# Fitting a minibinder to a phage tail assembly chaperone

A helical surface that mixes greasy side chains with acidic ones poses an awkward chemical problem. A binder gains by covering the greasy parts, but it pays for every polar group it pulls out of water without offering a new partner. The site considered here is such a surface, on the phage XkdN-like tail assembly chaperone protein (TAC) from Eubacteriales.

Target sequence: MSKKLTIKELLAQKEQLKNKKAKVVDLYIESLDAEIAVVTPSTSIILEAQAEGERDAVRADTYLIFNSVKEPNLKDVELQKAYGCVEPLDIVEKIFLPGEISSIASEIMKLAGYGSVVSRAGKEVKN

The starting design, a 64-residue helical minibinder: SAAEEFRRRYRAFRELAAEIIRRLERAGPESEEALPEALIYSYDVGRVFAGRLRELEREERERQ

Structure prediction before any mutation:
């Protein structure tokens, strides 16, 4: 049984609700003691991420993350220079631990699978 | 080699999955629930393939 939403809970969640309206989700990264903001990837981004992984197993997750993280701006040129990036995707492996990369990619894919969380209980077929 | 054959199979899987996903996307409302599931399954299966390919490539290097 799901709990009912209370006013106290709404007050505590005020900042998260503002982020929900912007369709941005925050993920906490323990090694950095900070949050990143991610957005739901498009079908095209997901398919291209898989294509990137065809020759190099880690590139699928790095591509997905690079194109789905809204904050910080991983495409910032000064940031990439500071971390010694040869190509733009390098920034992902320079900032995040390998286990974090896998976990972040998994959370981003959950957004793609559950973009809407409002549903009727258990019975209707769309059509 | 085993790694080359496995990479060939991974490419075939990815291309088939992409075609199916694009057809689901074009189908519109009828595919609304199926498209997210197809994306998740395709990505998860791809990770399994990628993991296995990495193991095969390591084994081949160790034989050198």
């Amino acid at each position: 049984m799901s709990k009912k939403l209370t006013i106290k809970e709404l007050l505590a969640q005020k900042e998260q609700l503002k982020n929900k309206k912007a369709k941005v989700v925050d993920l906490y990264i323990e090694s950095l003691d900070a949050e990143i903001a991610v957005v739901t990837p498009s079908t095209s981004i997901i398919l291209e991420a898989q294509a990137e992984g065809e020759r190099d197993a880690v590139r699928a997750d790095t591509y997905l993350i690079f194109n789905s993280v809204k904050e910080p701006n991983l495409k910032d040129v000064e940031l990439q220079k500071a971390y010694g990036c040869v190509e733009p995707l390098d920034i992902v492996e320079k900032i995040f631990l390998p286990g974090e990369i896998s976990s972040i990619a998994s959370e981003i894919m959950k957004l793609a699978g559950y973009g809407s969380v409002v549903s009727r209980a258990g019975k209707e077929v769309k059509n | 080699s085993a790694a080359e054959e496995f990479r060939r199979r991974y490419r075939a899987f990815r291309e088939l999955a992409a075609e199916i996903i694009r057809r689901l996307e074009r189908a519109g409302p009828e595919s609304e629930e199926a498209l997210p599931e197809a994306l998740i399954y395709s990505y998860d299966v791809g990770r399994v393939f990628a993991g296995r390919l990495r193991e095969l490539e390591r084994e081949e290097r160790e034989r050198q």

Every structure and every effect on binding below is computed, not measured. Each variant is made from and compared with the reference, meaning the best design so far. Target residues are always labelled as such; all others belong to the binder.

## 1. R11Y/R22H/L35Q

On the first helix, R11 forms a salt bridge with target E54 and R22 rests on target L47. On the second, L35 grazes target T43. R11Y/R22H/L35Q is expected to weaken binding greatly. No reliable bound arrangement emerges. Losing the salt bridge may contribute, but the edits cannot be separated.

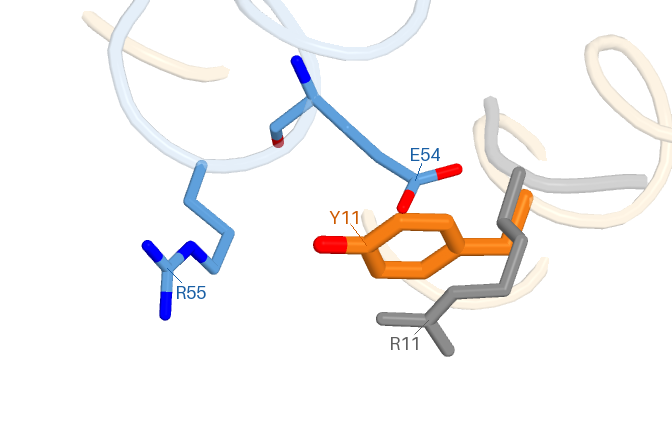
R11Y overlaid on the reference pose near target E54 and R55, with the old side chain gray, the new one orange and target residues blue. In every panel, a dashed line is a polar contact in that particular model; the text follows the consensus of the predictions, so the two can differ.

## 2. L39F

L39, on the second helix, sits against target I46. With L39F installed, the binder is predicted to prove far inferior. It can no longer be placed with confidence. Both side chains are hydrophobic, so the trouble is probably the ring's size or shape.

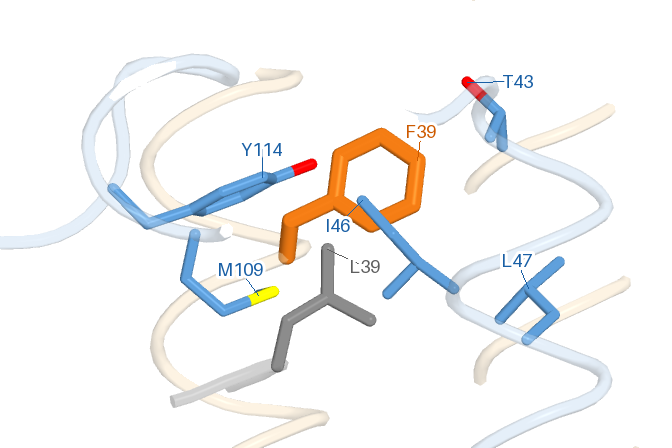
L39F among target T43, I46, L47, M109 and Y114.

## 3. R47M

R47, also on the second helix, pairs with target D61 and hydrogen-bonds to target S106 and the backbone of target S102. With R47M, the modelled binder appears to bind much less tightly. Its position becomes uncertain, plausibly because methionine offers the aspartate no positive charge.

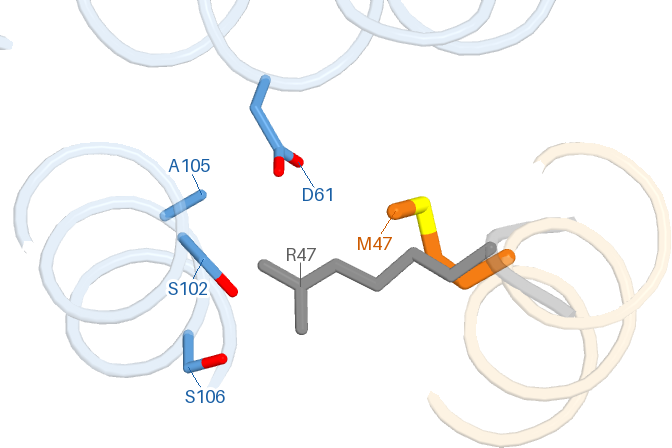
R47M overlaid on the reference pose near target D61, S102 and S106.

## 4. R11Q/Y43A/R54S

R11 pairs with target E54, and R54 brushes target A57 and V58. Y43, on the second helix, nestles among target Q50, A60, L64 and M109, hydrogen-bonding to target D61 and nearby backbone. The R11Q/Y43A/R54S mutant should, by prediction, bind far less avidly than the reference. No clear complex forms. Removing the well-connected tyrosine is a likely cause, though it is not tested alone.

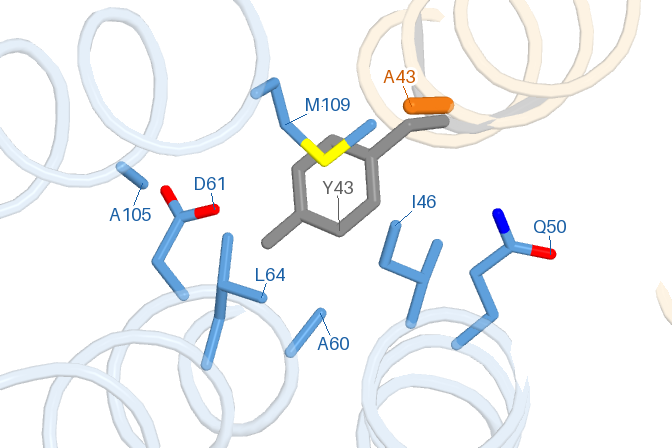
Y43A overlaid on the reference pose near target A60, D61, L64 and M109.

## 5. Y10W/Y43W/R54Q

Y10 leans on target E54 from the first helix, Y43 fills the pocket beside target D61, and R54 skims target A57. Swapping in Y10W/Y43W/R54Q is predicted to leave a much weaker binder. Its contacts are unresolved. Tryptophan may be too bulky at either site, and it lacks tyrosine's hydroxyl.

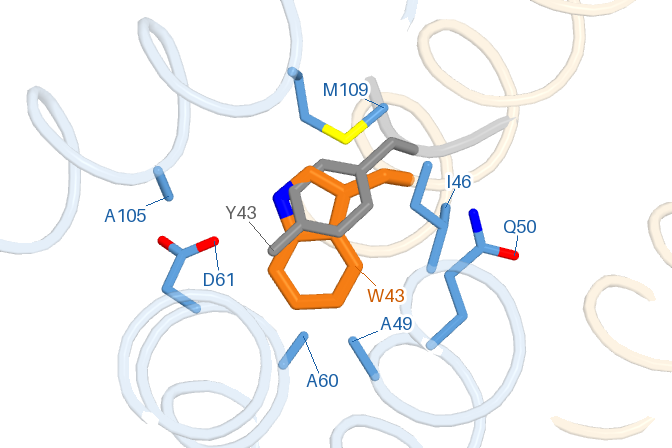
Y43W overlaid on the reference pose near target Q50, A60, D61 and M109.

## 6. L39N/S42T/L53Q

Along the second helix, L39 meets target I46, S42 hydrogen-bonds to target Q50, and L53 just reaches target E54. In the prediction, L39N/S42T/L53Q seems to hurt binding badly. The binder finds no convincing placement. One possible cost is putting a polar amide against isoleucine.

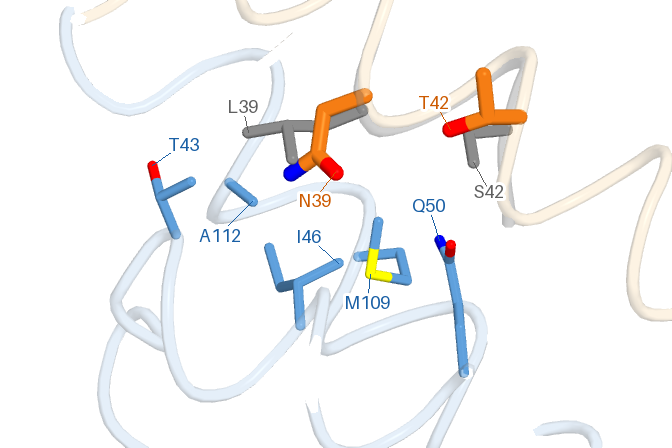
L39N and S42T overlaid on the reference pose near target T43, I46 and Q50.

## 7. R14S/P29W/L39F

R14, on the first helix, lies across target Q50 and A51 and pairs with target E54. P29 has no lasting contact, while L39 touches target I46. R14S/P29W/L39F is expected to weaken binding sharply. The complex is poorly defined. L39F is already damaging alone, so this says little about the other edits.

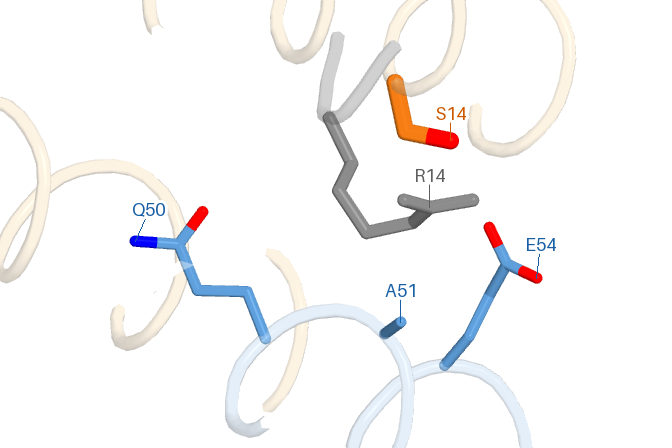
R14S overlaid on the reference pose near target Q50, A51 and E54.

## 8. R14Y/L39V/R47M

R14 and R47 pair with target E54 and D61 respectively, and L39 covers target I46. With R14Y/L39V/R47M installed, the binder is computed to be far inferior. No dependable pose results. R47M could explain this by itself, though losing another salt bridge and shortening the leucine may add to it.

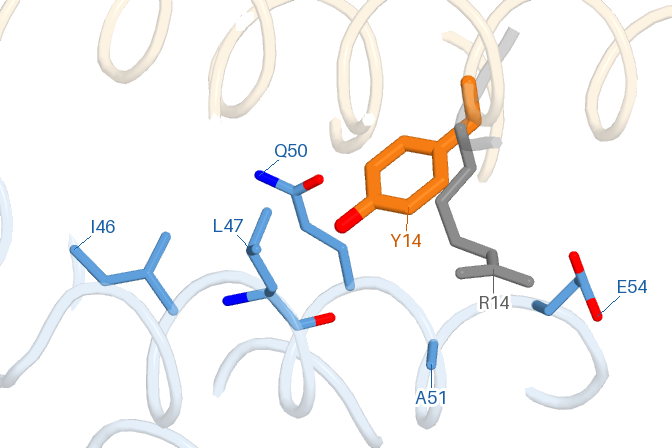
R14Y overlaid on the reference pose near target Q50, A51 and E54.

## 9. R22Y

R22 lies against target L47. With R22Y, the modelled binder appears to bind about as tightly as the reference, and the edit is not kept. Tyrosine touches the same leucine, suggesting that its ring can stand in for arginine's hydrocarbon stem.

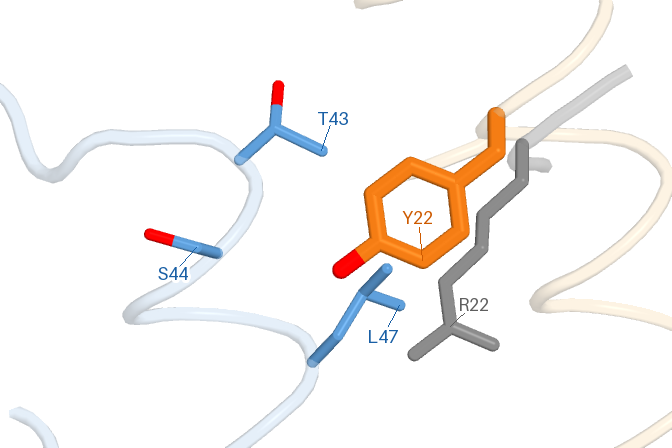
R22Y beside target T43, S44 and L47.

## 10. P36G

P36, early in the second helix, presses on target G113. The P36G mutant is predicted to bind more avidly, and it becomes the reference. Glycine only brushes target A112 and G113, so added contact does not explain the gain. Removing the rigid proline ring may let the helix settle more comfortably.

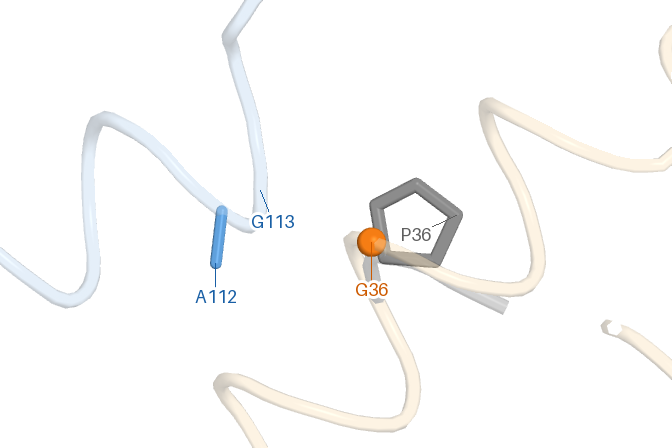
P36G beside target A112 and G113.

## 11. R22Y/E32R/Y43W

R22 now only grazes target L47, E32 has no regular partner, and Y43 keeps its bonds around target D61. Swapping in R22Y/E32R/Y43W is expected to leave a far weaker binder. Its placement is unclear. Suspicion falls on Y43W, shared with variant 5, although neither variant isolates it.

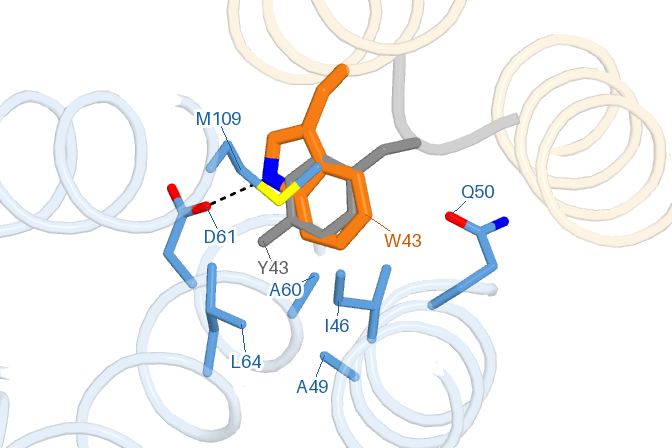
Y43W among target Q50, A60, D61, L64 and M109.

## 12. Y10F/G51E/R54Q

Y10 rests on target E54, while G51 and R54, late in the second helix, make no consistent contact. By computation, Y10F/G51E/R54Q seems to help binding, and all three edits carry forward.

F10 covers target G53 and E54, E51 grazes target A57, and Q54 hydrogen-bonds to that alanine's backbone. Meanwhile, I21 leaves target L47, and R47 loses its bonds to target S102 and S106. The new contacts may outweigh those losses, but no single edit can claim the gain.

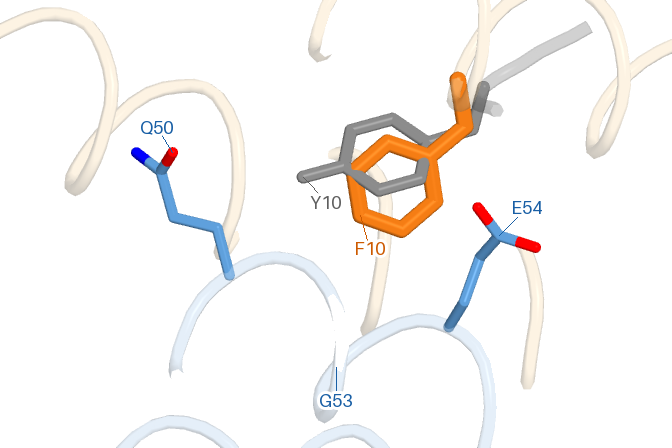
Y10F beside target Q50, G53 and E54.

## 13. G36F/L39K/I40L

G36 skims target A112 and G113, L39 sits on target T43 and I46, and I40 meets target G113. G36F/L39K/I40L is expected to weaken binding severely. No trustworthy complex emerges. Burying lysine's charge could be costly, and phenylalanine may crowd the target backbone.

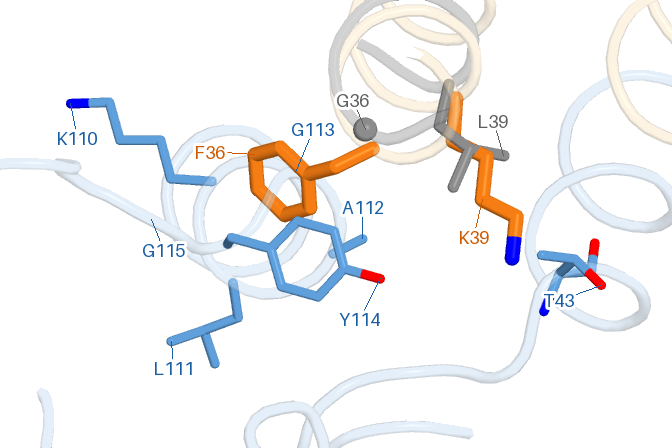
L39K and G36F overlaid on the reference pose near target T43, A112, G113 and Y114.

## 14. R14D/E32D/E51Q

R14 bridges to target E54, while E32 and E51 lightly touch target K20 and A57 respectively. With R14D/E32D/E51Q installed, the binder is predicted to prove much poorer. Its pose is uncertain. A likely contributor is R14D, which turns attraction to the target glutamate into repulsion.

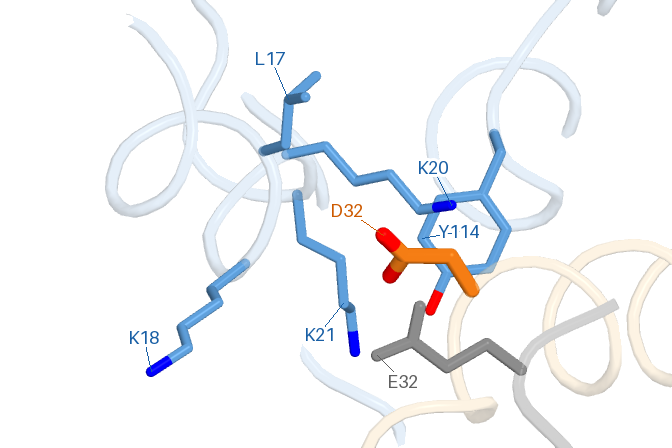
E32D overlaid on the reference pose near target K18, K20 and K21.

## 15. A50M

A50, on the second helix, tucks against target A57. With A50M, the modelled binder appears to bind far less tightly. Methionine reaches target G53 as well as A57, so the contacts alone do not explain the loss. The longer side chain may wedge apart surfaces that alanine lets close.

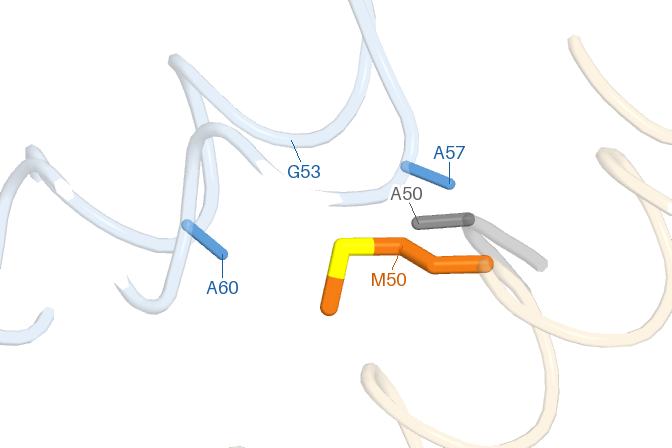
A50M beside target G53, A57 and A60.

## 16. R14Y/L39M/Y43N

R14 pairs with target E54, L39 covers target T43 and I46, and Y43 occupies the pocket by target D61. The R14Y/L39M/Y43N mutant is expected to bind far less avidly than the reference. No clear binding mode remains, perhaps because a salt bridge and the pocket-filling ring disappear together.

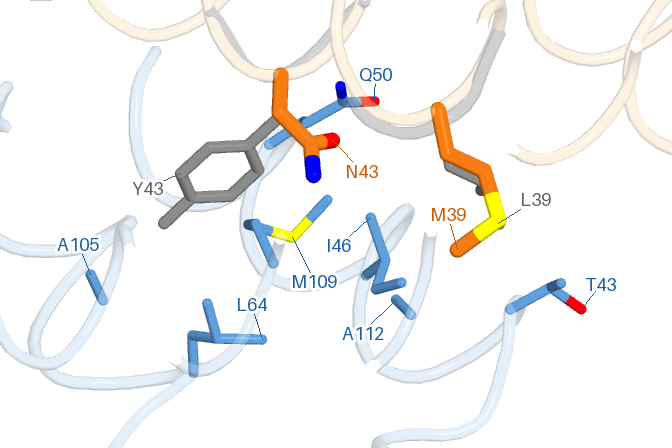
Y43N and L39M overlaid on the reference pose near target I46, Q50, L64 and M109.

## 17. R47E

R47 still holds its salt bridge to target D61. Swapping in R47E is predicted to leave a weaker binder. The glutamate sits close to that aspartate, where like charges probably repel. Together with R47M, this points to a preference for positive charge.

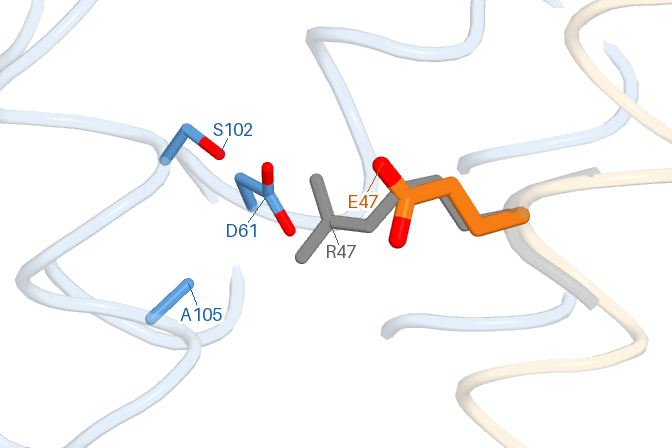
R47E beside target D61, S102 and A105.

## 18. E25D/L39K/R47Y

E25, on the first helix, hydrogen-bonds to target T43. L39 lies on target T43 and I46, and R47 pairs with target D61. As modelled, E25D/L39K/R47Y seems to hurt binding greatly. The binder cannot be positioned reliably. Shorter reach, a buried charge and a lost salt bridge could each contribute.

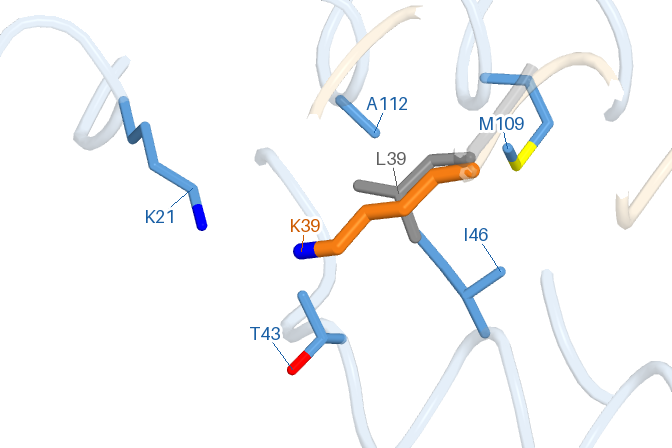
L39K overlaid on the reference pose near target T43, I46 and M109.

## 19. R22Y/G46A/R47K

Neither R22 nor the second helix's G46 makes lasting contact in the reference, while R47 pairs with target D61. R22Y/G46A/R47K is expected to improve binding greatly, and all three edits are kept.

Y22 lies over target T43 and L47, A46 meets target Q50, and K47 rests against target D61 while preserving the salt bridge. Elsewhere, L53 settles onto target E54, and Y43 gives up its contact with target Q50. Alanine may fill a small gap and steady the helix, while lysine may fit more snugly than arginine. R22Y alone is neutral in an earlier background, and the credit here belongs to the combination.

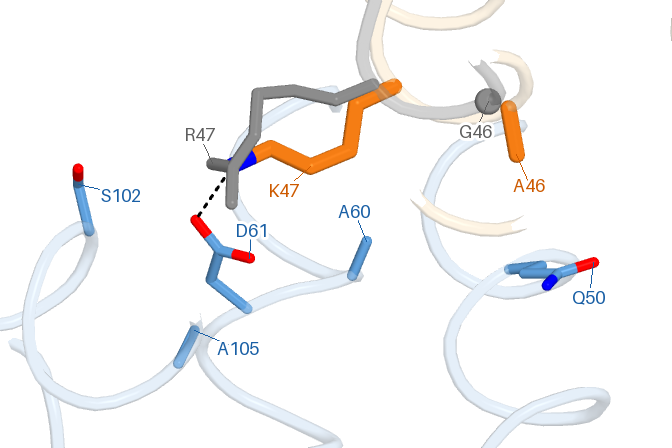
R47K and G46A near target Q50, A60 and D61.

## The resulting design

Variant 19 is the best design overall, predicted to bind far better than the start. It carries Y10F/R22Y/P36G/G46A/R47K/G51E/R54Q.

Final sequence: SAAEEFRRRFRAFRELAAEIIYRLERAGPESEEALGEALIYSYDVAKVFAERLQELEREERERQ

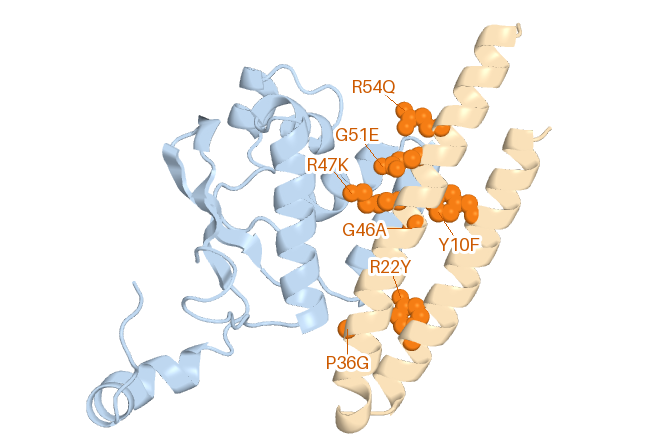
The whole final complex, with the target pale blue, the binder pale orange and side chains that differ from the start as orange spheres.

## What this target wants

The predictions favor positive charges facing the target's acids: R7, R11 and R14 around target E54, and lysine or arginine at position 47 beside target D61. They also favor a closely fitted core, with L39 on target I46, I40 against target M109, G113 and Y114, and Y43 combining ring packing with hydrogen bonds around target D61.

Small residues suit the close approaches, namely glycine at 36 and alanine at 46 and 50. Around them, the best model places the aromatic F10 on target G53 and E54 and Y22 on target T43 and L47. Polar side chains complete the interface, with E25 bonding to target T43, S42 to target Q50, and Q54 to target D56 and A57.

Single edits argue against phenylalanine at 39, methionine at 50, and removing or reversing the charge at 47. Combined edits caution, less directly, against replacing R11, R14 or Y43, or making position 39 polar. Overall, the predictions favor modest adjustments that preserve the core and its salt bridges.